The target is the A-type ATP synthase subunit F, possibly only one domain of it: MRVALVADFDTAIGFKLAGLKEVYAVTDGRQAEEVINKLTKNAEIGIIIITESLANQIRQYIKEKLYERLIPIIVEIPDKKWAPTAMEFIKDIVKRTIGIELLIG

The starting binder is a nanobody, its residues numbered sequentially along the chain: QVQLVESGGALVQPGGSLRLSCAASGFTGRIRTERWYRQAPGKEREWVAGMYLEIGYISYEDSVKGRFTISRDDARNTVYLQMNSLKPEDTAVYYCNVLNYEHYWGQGTQVTVSS

In silico complex, binder last:
Amino acid sequence: MRVALVADFDTAIGFKLAGLKEVYAVTDGRQAEEVINKLTKNAEIGIIIITESLANQIRQYIKEKLYERLIPIIVEIPDKKWAPTAMEFIKDIVKRTIGIELLIG
Amino acid sequence: QVQLVESGGALVQPGGSLRLSCAASGFTGRIRTERWYRQAPGKEREWVAGMYLEIGYISYEDSVKGRFTISRDDARNTVYLQMNSLKPEDTAVYYCNVLNYEHYWGQGTQVTVSS
């Protein structure tokens, strides 16, 4: 089970450099929604990480379409400089995907 | 009626401790994320700590790691922020934020760290 990120360019670069494969840089909520729609069709994606400011732009979409679903789990992260800390965060999140796979069976 | 009620803010001396509480009521769905934010005078609100319930993950802002602990009492539907080794720069209004399908904010509780 895999982890994807949808974020602004600077955050996306930080996570990509930290080793996350599924990174999608977007400029606004409409692009974020388009990417998330595609990601939800991929059963391999168990977690989608999104920055808080982007999530707020698509709050109604998240509420109506995403939070009903068991998978993917939407993780809203704060808007901050992630480049120095993204590697630690990815390591921690990847450990949690093992727990999610066990719940699904 | 969703309500978040923060409490526990006080005036304390540097090096002191406080425990903030955020009692949540009126939610009709699973709570997904619980967070603490703070806002110092003249500054933007900043994230302090987060509990991501769906994945069992806890994260802290760098300047509070090792000093602050976020925790939850499921029976009381209450989130806590234990703040130890307080410094003058921790002075702020502290807000809890809870996410189920929408974000909800409390009114805030004032923490002042001063000699």
């Amino acid at each position: 089970m895999r982890v994807a990120l949808v974020a602004d360019f600077d955050t996306a670069i930080g996570f990509k450099l930290a080793g996350l494969k599924e990174v999608y840089a977007v400029t606004d909520g409409r692009q974020a929604e388009e990417v998330i729609n595609k990601l939800t069709k991929n059963a391999e994606i168990g977690i989608i990480i999104i920055t808080e400011s982007l999530a707020n732009q698509i709050r109604q979409y998240i509420k109506e379409k995403l939070y009903e679903r068991l998978i993917p789990i939407i993780v809203e992260i704060p808007d901050k400089k992630w480049a120095p800390t993204a590697m630690e965060f990815i390591k921690d999140i990847v450990k949690r995907t093992i727990g999610i796979e066990l719940l699904i069976g | 009626q969703v309500q978040l009620v923060e409490s526990g803010g006080a005036l304390v001396q540097p090096g002191g401790s406080l425990r903030l509480s955020c009692a949540a009521s009126g939610f009709t769905g699973r709570i997904r994320t619980e967070r603490w934010y703070r806002q110092a005078p003249g500054k933007e609100r900043e994230w302090v700590a987060g509990m991501y319930l769906e994945i069992g993950y806890i994260s802290y802002e760098d300047s509070v790691k090792g000093r602050f602990t976020i925790s939850r009492d499921d029976a009381r539907n209450t989130v806590y922020l234990q703040m130890n080794s307080l410094k003058p720069e921790d002075t702020a209004v502290y807000y809890c934020n809870v996410l189920n399908y929408e974000h909800y904010w409390g009114q805030g509780t004032q923490v002042t760290v001063s000699s």

Both the structures and the binding outcomes described here were computed by a model, not measured, so whether any of these designs really binds is unknown.

Step 1 combined two mutations in the second recognition loop, CDR2: Y52H and I55W. With both engineered into the binder, the target was predicted to find it a looser partner, so the starting design remained the working design. Before the change, the binder's Y52 lay against the target's V75 and hydrogen-bonded to the backbone of E76, while I55 rested on the target's I73. The model gave no dependable placement for either new side chain, so the replacement contacts are unknown. One plausible reason is size: tryptophan is far bulkier than isoleucine and may not have fitted where I55 had sat. The two mutations were not separated.

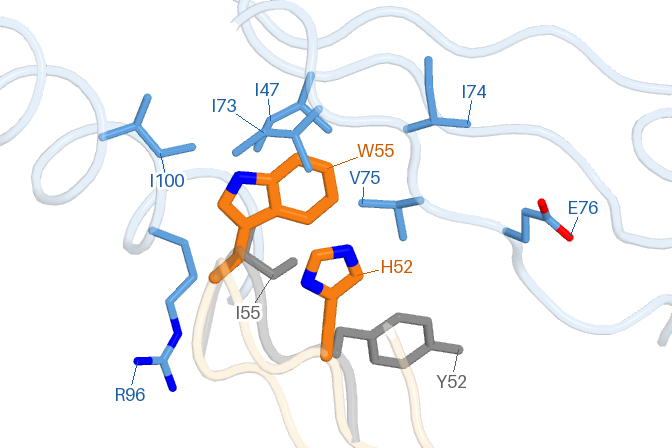
Close-up of Y52H and I55W, laid onto the earlier design's pose, with the old side chains in gray, the new ones in orange and the target's residues, among them I73, V75 and E76, in blue. Each close-up shows one of several predicted models, with close polar atoms joined by dashes; only those that persist from model to model count as bonds in the text.

Step 2 made a single mutation in CDR2, G56D. Per the model, it probably boosted affinity for the target by a large margin, and D56 was carried forward into the working design. The backbone of residue 56 hydrogen-bonded to the target's R96 both before and after, so that contact does not account for the gain. Elsewhere, the binder's R30 lost its hydrogen bond to the backbone of the target's Y67. Aspartate did bring a negative charge into the neighbourhood of the positively charged R96, and a general attraction between the two may have helped, although the listed contacts do not show it.

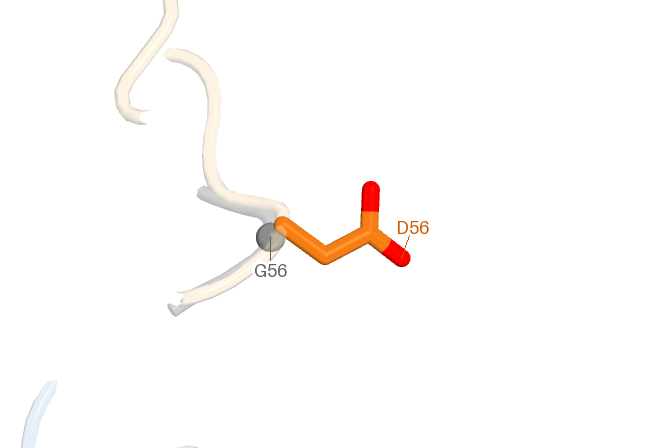
Close-up of G56D in CDR2, where no target residue lies near enough to be drawn.

Step 3 paired Y57T in CDR2 with Y101E in CDR3. With both installed, the binder was predicted to prove a superior one, and both mutations joined the working design. Y57 had touched the target's F89, D92 and I93 and hydrogen-bonded to D92; the smaller T57 kept only its contacts with F89 and D92. At position 101, glutamate lay against the target's K63 and Y67, just as tyrosine had. Around them, the binder's W47 gained contact with K80, Y52 with F89 and I55 with V75, while R35 no longer pressed on E76 and Y52 lost its hydrogen bond to that residue's backbone. A negative charge beside the positive K63 is a sensible match, but the gain belongs to the pair.

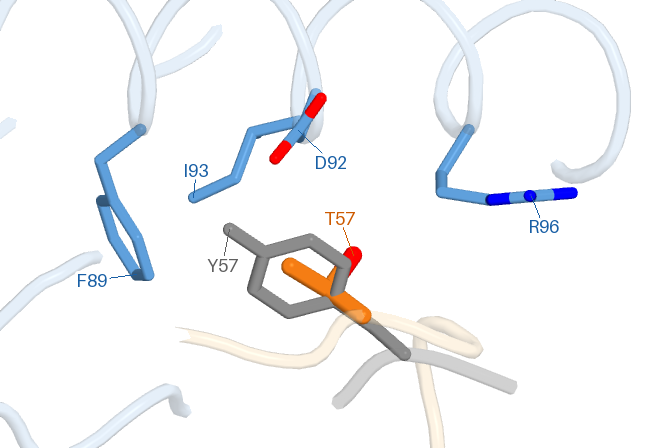
Close-up of Y57T, with the target's F89, D92, I93 and R96.

Step 4 changed one residue of CDR1, R32W. For this variant, affinity was predicted to be greatly decreased relative to the working design, and R32 was kept. In the working design, the arginine lay against the ring of the target's Y67. The model could not place the tryptophan reliably, so its contacts cannot be described. What is certain is that the mutation removed a positive charge, and a charged, flexible arginine may suit the face of a tyrosine better than a second large ring does.

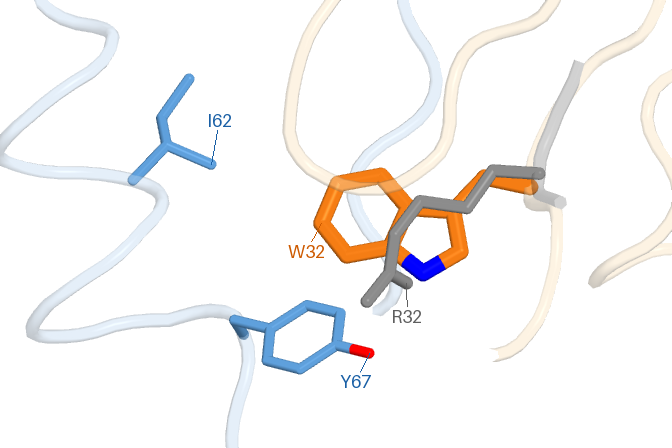
Close-up of R32W in CDR1, with the target's I62 and Y67.

Step 5 joined I55A in CDR2 to E101R in CDR3. The complex between the target and this variant was predicted to bind much less tightly than the working design, and neither mutation was kept. I55 had by now settled among the target's I73, V75, I93 and R96, with its backbone hydrogen-bonded to R96; E101 touched K63 and Y67. Neither replacement received a trustworthy position. Alanine offers much less greasy surface than isoleucine, and arginine would set one positive charge near another at K63. Either could have contributed, and the step cannot apportion the loss.

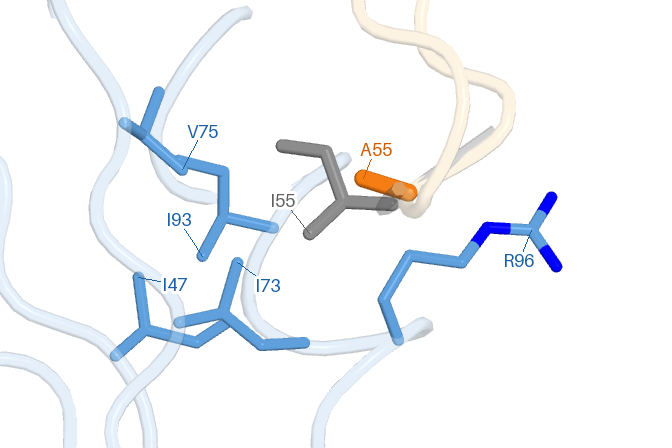
Close-up of I55A, laid onto the earlier design's pose, with the target's I47, I73, V75, I93 and R96.

Step 6 brought R32W together with T57V, in CDR1 and CDR2. If both were engineered in, the target was predicted to find the binder a far looser partner, so the working design stood. This time the tryptophan could be placed, and it lay against the target's Y67 as the arginine had. V57 kept contact with D92 but lost F89. The binder's E61 even gained a salt bridge with the target's K80. Contact with Y67 was therefore not enough by itself; the loss of arginine's charge may again have mattered, though T57V could have shared in the effect.

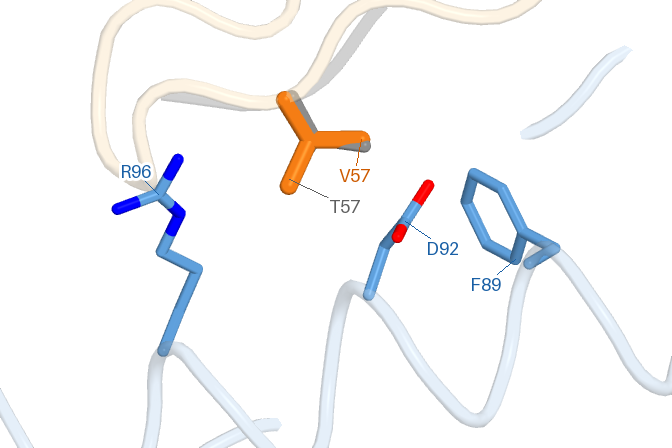
Close-up of T57V in CDR2, with the target's F89, D92 and R96.

Step 7 returned to CDR1 with R32N alone. Per the model, this mutation probably lowered affinity for the target by a wide margin, and it was not adopted. The arginine had rested squarely on the target's Y67; the asparagine only grazed it. Asparagine is both shorter and uncharged, so it probably could not cover the tyrosine ring as arginine did. No second mutation clouds the comparison.

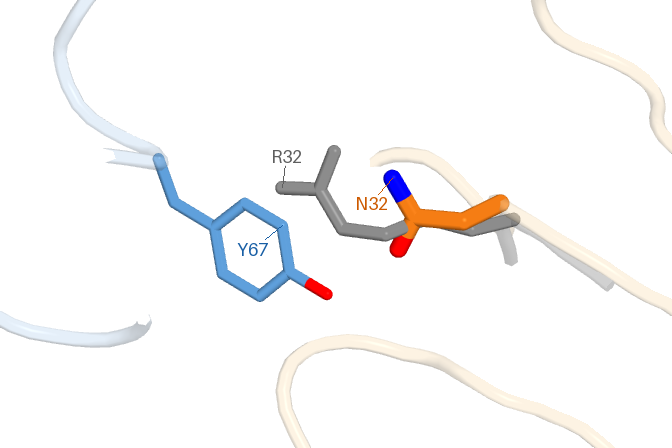
Close-up of R32N in CDR1, with the target's Y67.

Step 8 made one change in CDR2, I55Y. With tyrosine installed, the binder was predicted to prove a greatly inferior one, and I55 stayed in the working design. The isoleucine had nestled among the target's I73, V75, I93 and R96, with a backbone hydrogen bond to R96. Tyrosine's position was too uncertain to interpret. Its ring is larger than isoleucine's side chain and carries a polar hydroxyl, and either feature may sit poorly in a spot lined mostly by aliphatic residues.

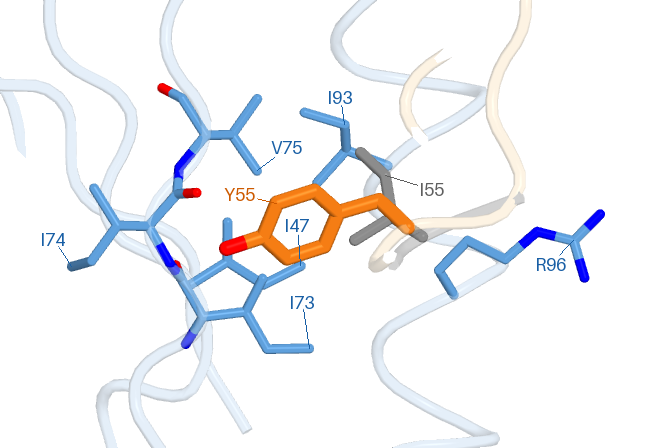
Close-up of I55Y, laid onto the earlier design's pose, with target residues including I73, V75, I93 and R96.

Step 9 altered two neighbours in CDR1, E34M and R35K. For this variant, affinity was predicted to be increased relative to the working design, and both mutations were carried forward. The contacts do not explain the gain. Residue 34 had no steady contact with the target before or after. Lysine at 35 reproduced what arginine had done, a salt bridge with the target's E52 and a hydrogen bond to the backbone of E76. Lysine keeps the positive charge that this acidic spot calls for, but which of the two mutations brought the improvement remains open.

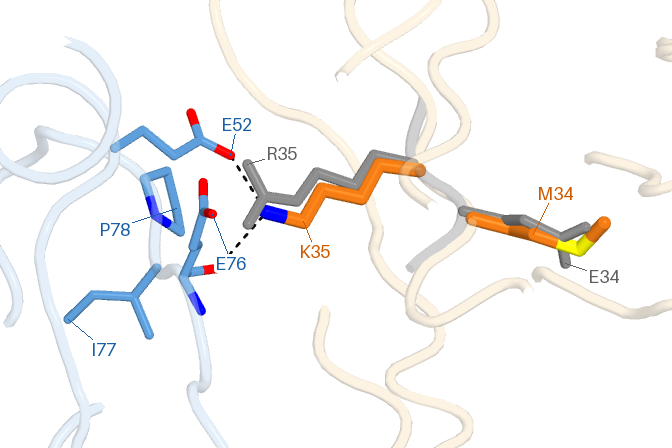
Close-up of E34M and R35K in CDR1, with the target's E52, E76, I77 and P78.

Step 10 combined K35R in CDR1 with N100Y in CDR3. The complex between the target and this variant was predicted to bind much less tightly than the working design, so K35 and N100 remained. Arginine at 35 again made both the salt bridge with the target's E52 and the hydrogen bond to the backbone of E76. Y100 merely brushed the target's Y67, as N100 had. The visible loss was next door, where the binder's E101 no longer lay against Y67. The much larger tyrosine at 100 may have disturbed its neighbour, although the reversal at 35 cannot be ruled out as a cause.

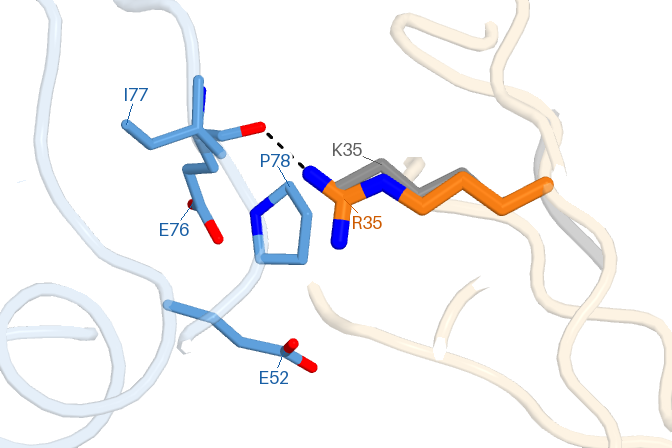
Close-up of K35R in CDR1, with the target's E52, E76, I77 and P78.

Step 11 paired S59D in CDR2 with H103G in CDR3. With both engineered in, the target was predicted to find the binder a looser partner, and neither mutation was retained. D59 still touched the target's F89, as the serine had. H103 had hydrogen-bonded to the target's R59 and E76, and G103 made no steady contact at all. T57 also lost its contact with D92. Glycine has no side chain with which to replace the histidine's hydrogen bonds, which probably accounts for part of the decline, but S59D was not tried apart from it.

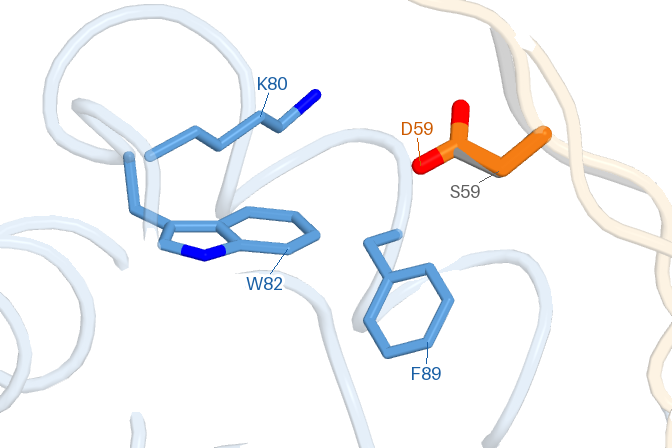
Close-up of S59D in CDR2, with the target's K80, W82 and F89.

Step 12 put I55S in CDR2 alongside E101Y in CDR3, the latter restoring the starting residue. Per the model, the pair probably lowered affinity for the target substantially, and the working design was unchanged. I55 had been in contact with the target's I73, V75, I93 and R96, and E101 with K63 and Y67. Neither new side chain could be located with confidence. Serine is small and polar, a poor substitute for isoleucine against aliphatic neighbours, but the share owed to each mutation is unknown.

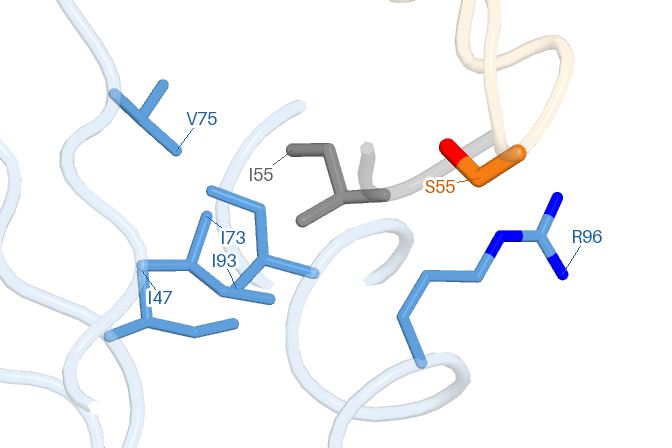
Close-up of I55S, laid onto the earlier design's pose, with the target's I47, I73, V75, I93 and R96.

Step 13 made two changes in CDR3, L99F and E102Q. With them installed, the binder was predicted to prove a far inferior one, and both were dropped. F99 pressed more firmly than L99 on the target's R59, Y67 and E76, and the binder's D62 gained contact with P84. Against that, E102 had lain on the target's K63 and formed a salt bridge with it, whereas Q102 scarcely reached it, and H103 lost its hydrogen bond to R59. Glutamine is neutral and cannot make a salt bridge, so that loss may have outweighed the added aromatic contact.

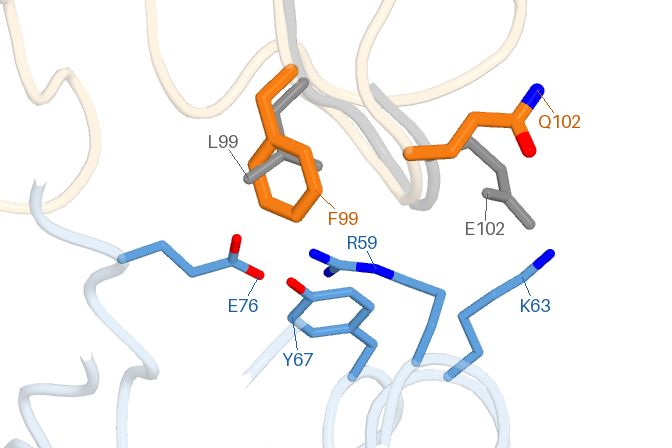
Close-up of L99F and E102Q in CDR3, with the target's R59, K63, Y67 and E76.

Step 14 joined T57Y in CDR2, a return to the starting residue, to L99R in CDR3. For this variant, affinity was predicted to be strongly decreased relative to the working design, which kept T57 and L99. The threonine had touched the target's D92, and the leucine had lightly met R59, Y67 and E76. The model was unsure where either replacement sat. An arginine at 99 would bring positive charge close to the target's own R59, a possible source of repulsion, but the fault could equally lie at 57.

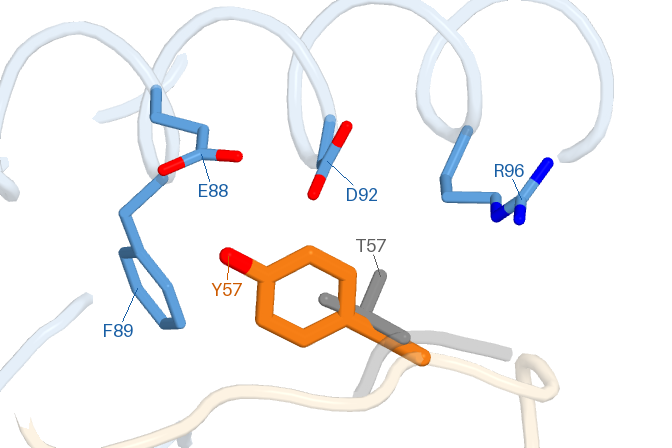
Close-up of T57Y, laid onto the earlier design's pose, with the target's E88, F89, D92 and R96.

Step 15 combined R32Y in CDR1 with I55D in CDR2. The complex between the target and this variant was predicted to bind much less tightly than the working design, and both original residues stayed. R32 had covered the target's Y67, while I55 had occupied its place among I73, V75, I93 and R96. Neither substitute had a settled position. Aspartate would place a charge against mostly aliphatic side chains, which is unfavourable in general, and tyrosine would remove the charge at 32. The two effects cannot be told apart here.

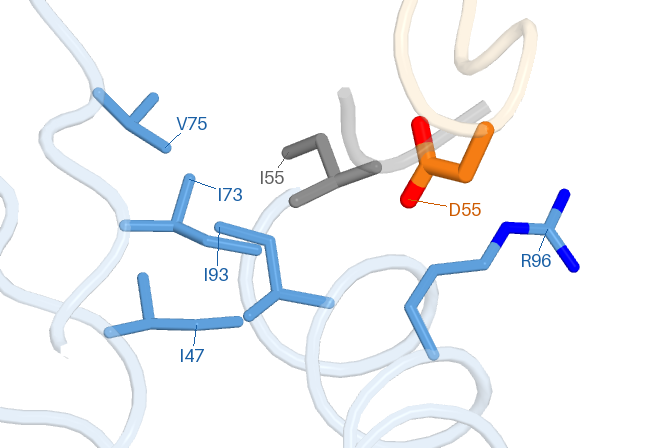
Close-up of I55D, laid onto the earlier design's pose, with the target's I47, I73, V75, I93 and R96.

Step 16 made two changes within CDR2, Y52L and D56E. With both in place, the target was predicted to find the binder a much looser partner, so Y52 and D56 were kept. Y52 had touched the target's V75 and F89 and hydrogen-bonded to the backbone of E76; L52 retained only F89. E56 kept the backbone hydrogen bond to R96 and added a salt bridge with it. Elsewhere, K35 lost its hydrogen bond to the backbone of E76, and T57 its contact with D92. Leucine's side chain cannot form hydrogen bonds, so the loss at 52 may have outweighed the new salt bridge.

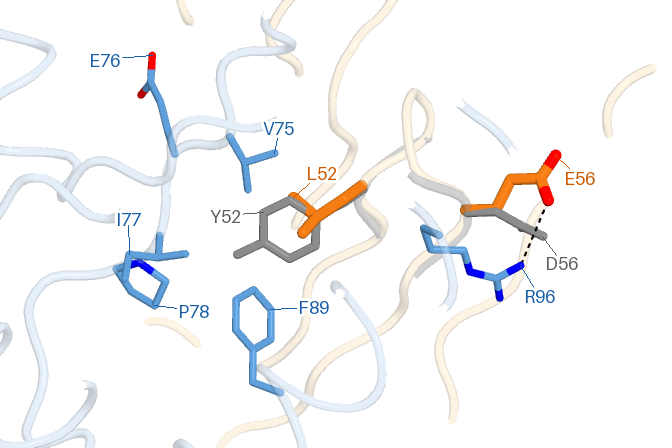
Close-up of Y52L and D56E in CDR2, with target residues including V75, E76, F89 and R96.

Step 17 paired S59Q in CDR2 with N100D in CDR3. Per the model, the two together probably lowered affinity for the target, and neither was adopted. Q59 kept the serine's contact with the target's F89 and added a hydrogen bond to D92. D100 only skimmed Y67, as N100 had. Meanwhile, the binder's Y52 lost its contact with F89. The larger glutamine may have gained its hydrogen bond at the expense of that aromatic contact, though N100D may also have played a part.

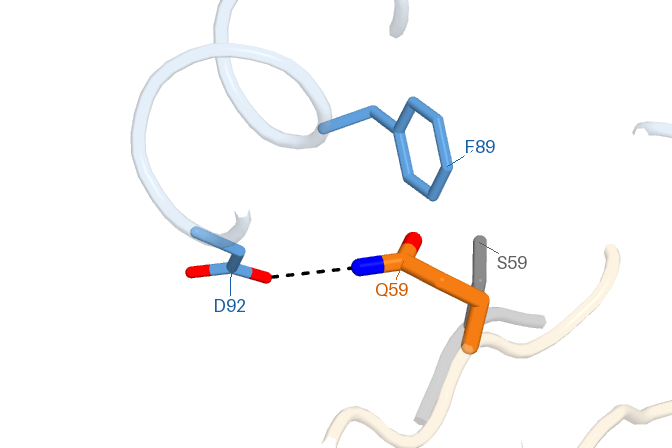
Close-up of S59Q in CDR2, with the target's F89 and D92.

Step 18 brought together R32F in CDR1 and E101L in CDR3. With both installed, the binder was predicted to prove a markedly inferior one, and the working design stood. R32 had lain on the target's Y67, and E101 on K63 and Y67. No reliable position emerged for the phenylalanine or the leucine. Both mutations removed a charge, and E101L in particular took away the negative partner near the positive K63, so the loss is chemically reasonable even though its division between the two is unknown.

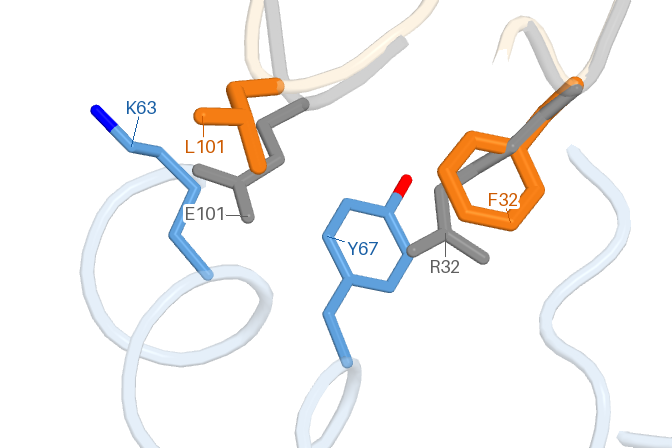
Close-up of R32F and E101L, laid onto the earlier design's pose, with the target's K63 and Y67.

Step 19 made two changes in CDR2, E54D and S59R. For this variant, affinity was predicted to be decreased relative to the working design, and both were left out. R59 formed salt bridges with the target's E88 and D92 and still touched F89. D54, however, only grazed the target's I73 and I100, where E54 had rested firmly on I73, and Y52 lost its contact with F89. Aspartate is shorter than glutamate, which may explain the weaker touch at 54. The new salt bridges evidently did not compensate in the model.

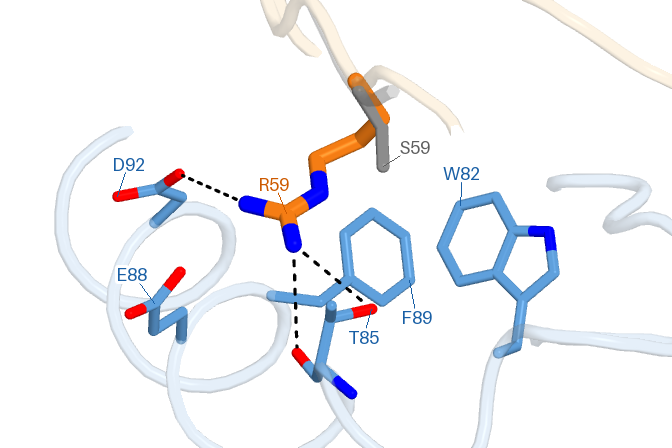
Close-up of S59R in CDR2, with the target's W82, T85, E88, F89 and D92.

The best design overall was therefore the one reached at step 9, which carries E34M, R35K, G56D, Y57T and Y101E and is predicted to bind far better than the starting nanobody: QVQLVESGGALVQPGGSLRLSCAASGFTGRIRTMKWYRQAPGKEREWVAGMYLEIDTISYEDSVKGRFTISRDDARNTVYLQMNSLKPEDTAVYYCNVLNEEHYWGQGTQVTVSS

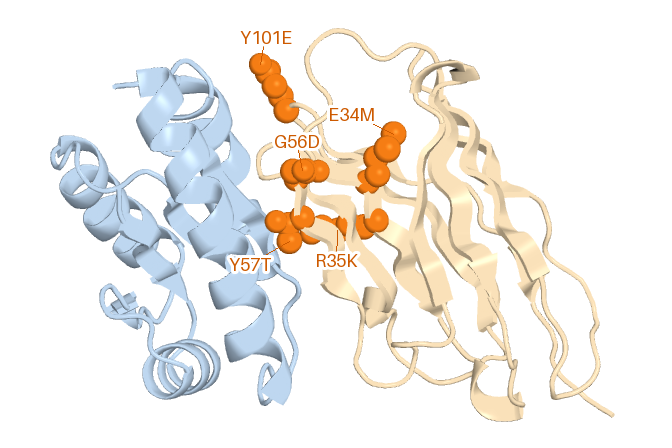
The whole complex of the final design, target in pale blue and binder in pale orange, with the side chains that differ from the start as orange spheres.

Taken together, the predictions favor a binder that matches this target's greasy patch and its charges separately. At the center, binder position 55 sits among the target's I73, V75, I93 and R96 and favors isoleucine: every replacement lost, though only tyrosine was tested alone. Position 32, facing Y67, favors arginine. Tryptophan and asparagine each failed there alone, and tyrosine and phenylalanine failed in pairs, so an aromatic ring is no substitute.

Charge should be complementary. Position 35 needs a positive side chain for E52 and the backbone of E76; lysine is in the best design, but its advantage over arginine was never isolated. Glutamates at 101 and 102 suit K63, with the evidence coming only from paired mutations. Aspartate at 56, near R96, has the clearest support, having brought a large predicted gain by itself.

Around these, tyrosine at 52 and histidine at 103 supply hydrogen bonds that their tested replacements did not preserve. Small residues, threonine at 57 and serine at 59, are tentatively favored beside F89 and D92. What to avoid is polarity or excess bulk at 55, loss of charge at 32, and trading established contacts for a new salt bridge or hydrogen bond: at 59, such additions came with losses elsewhere and a weaker predicted binder.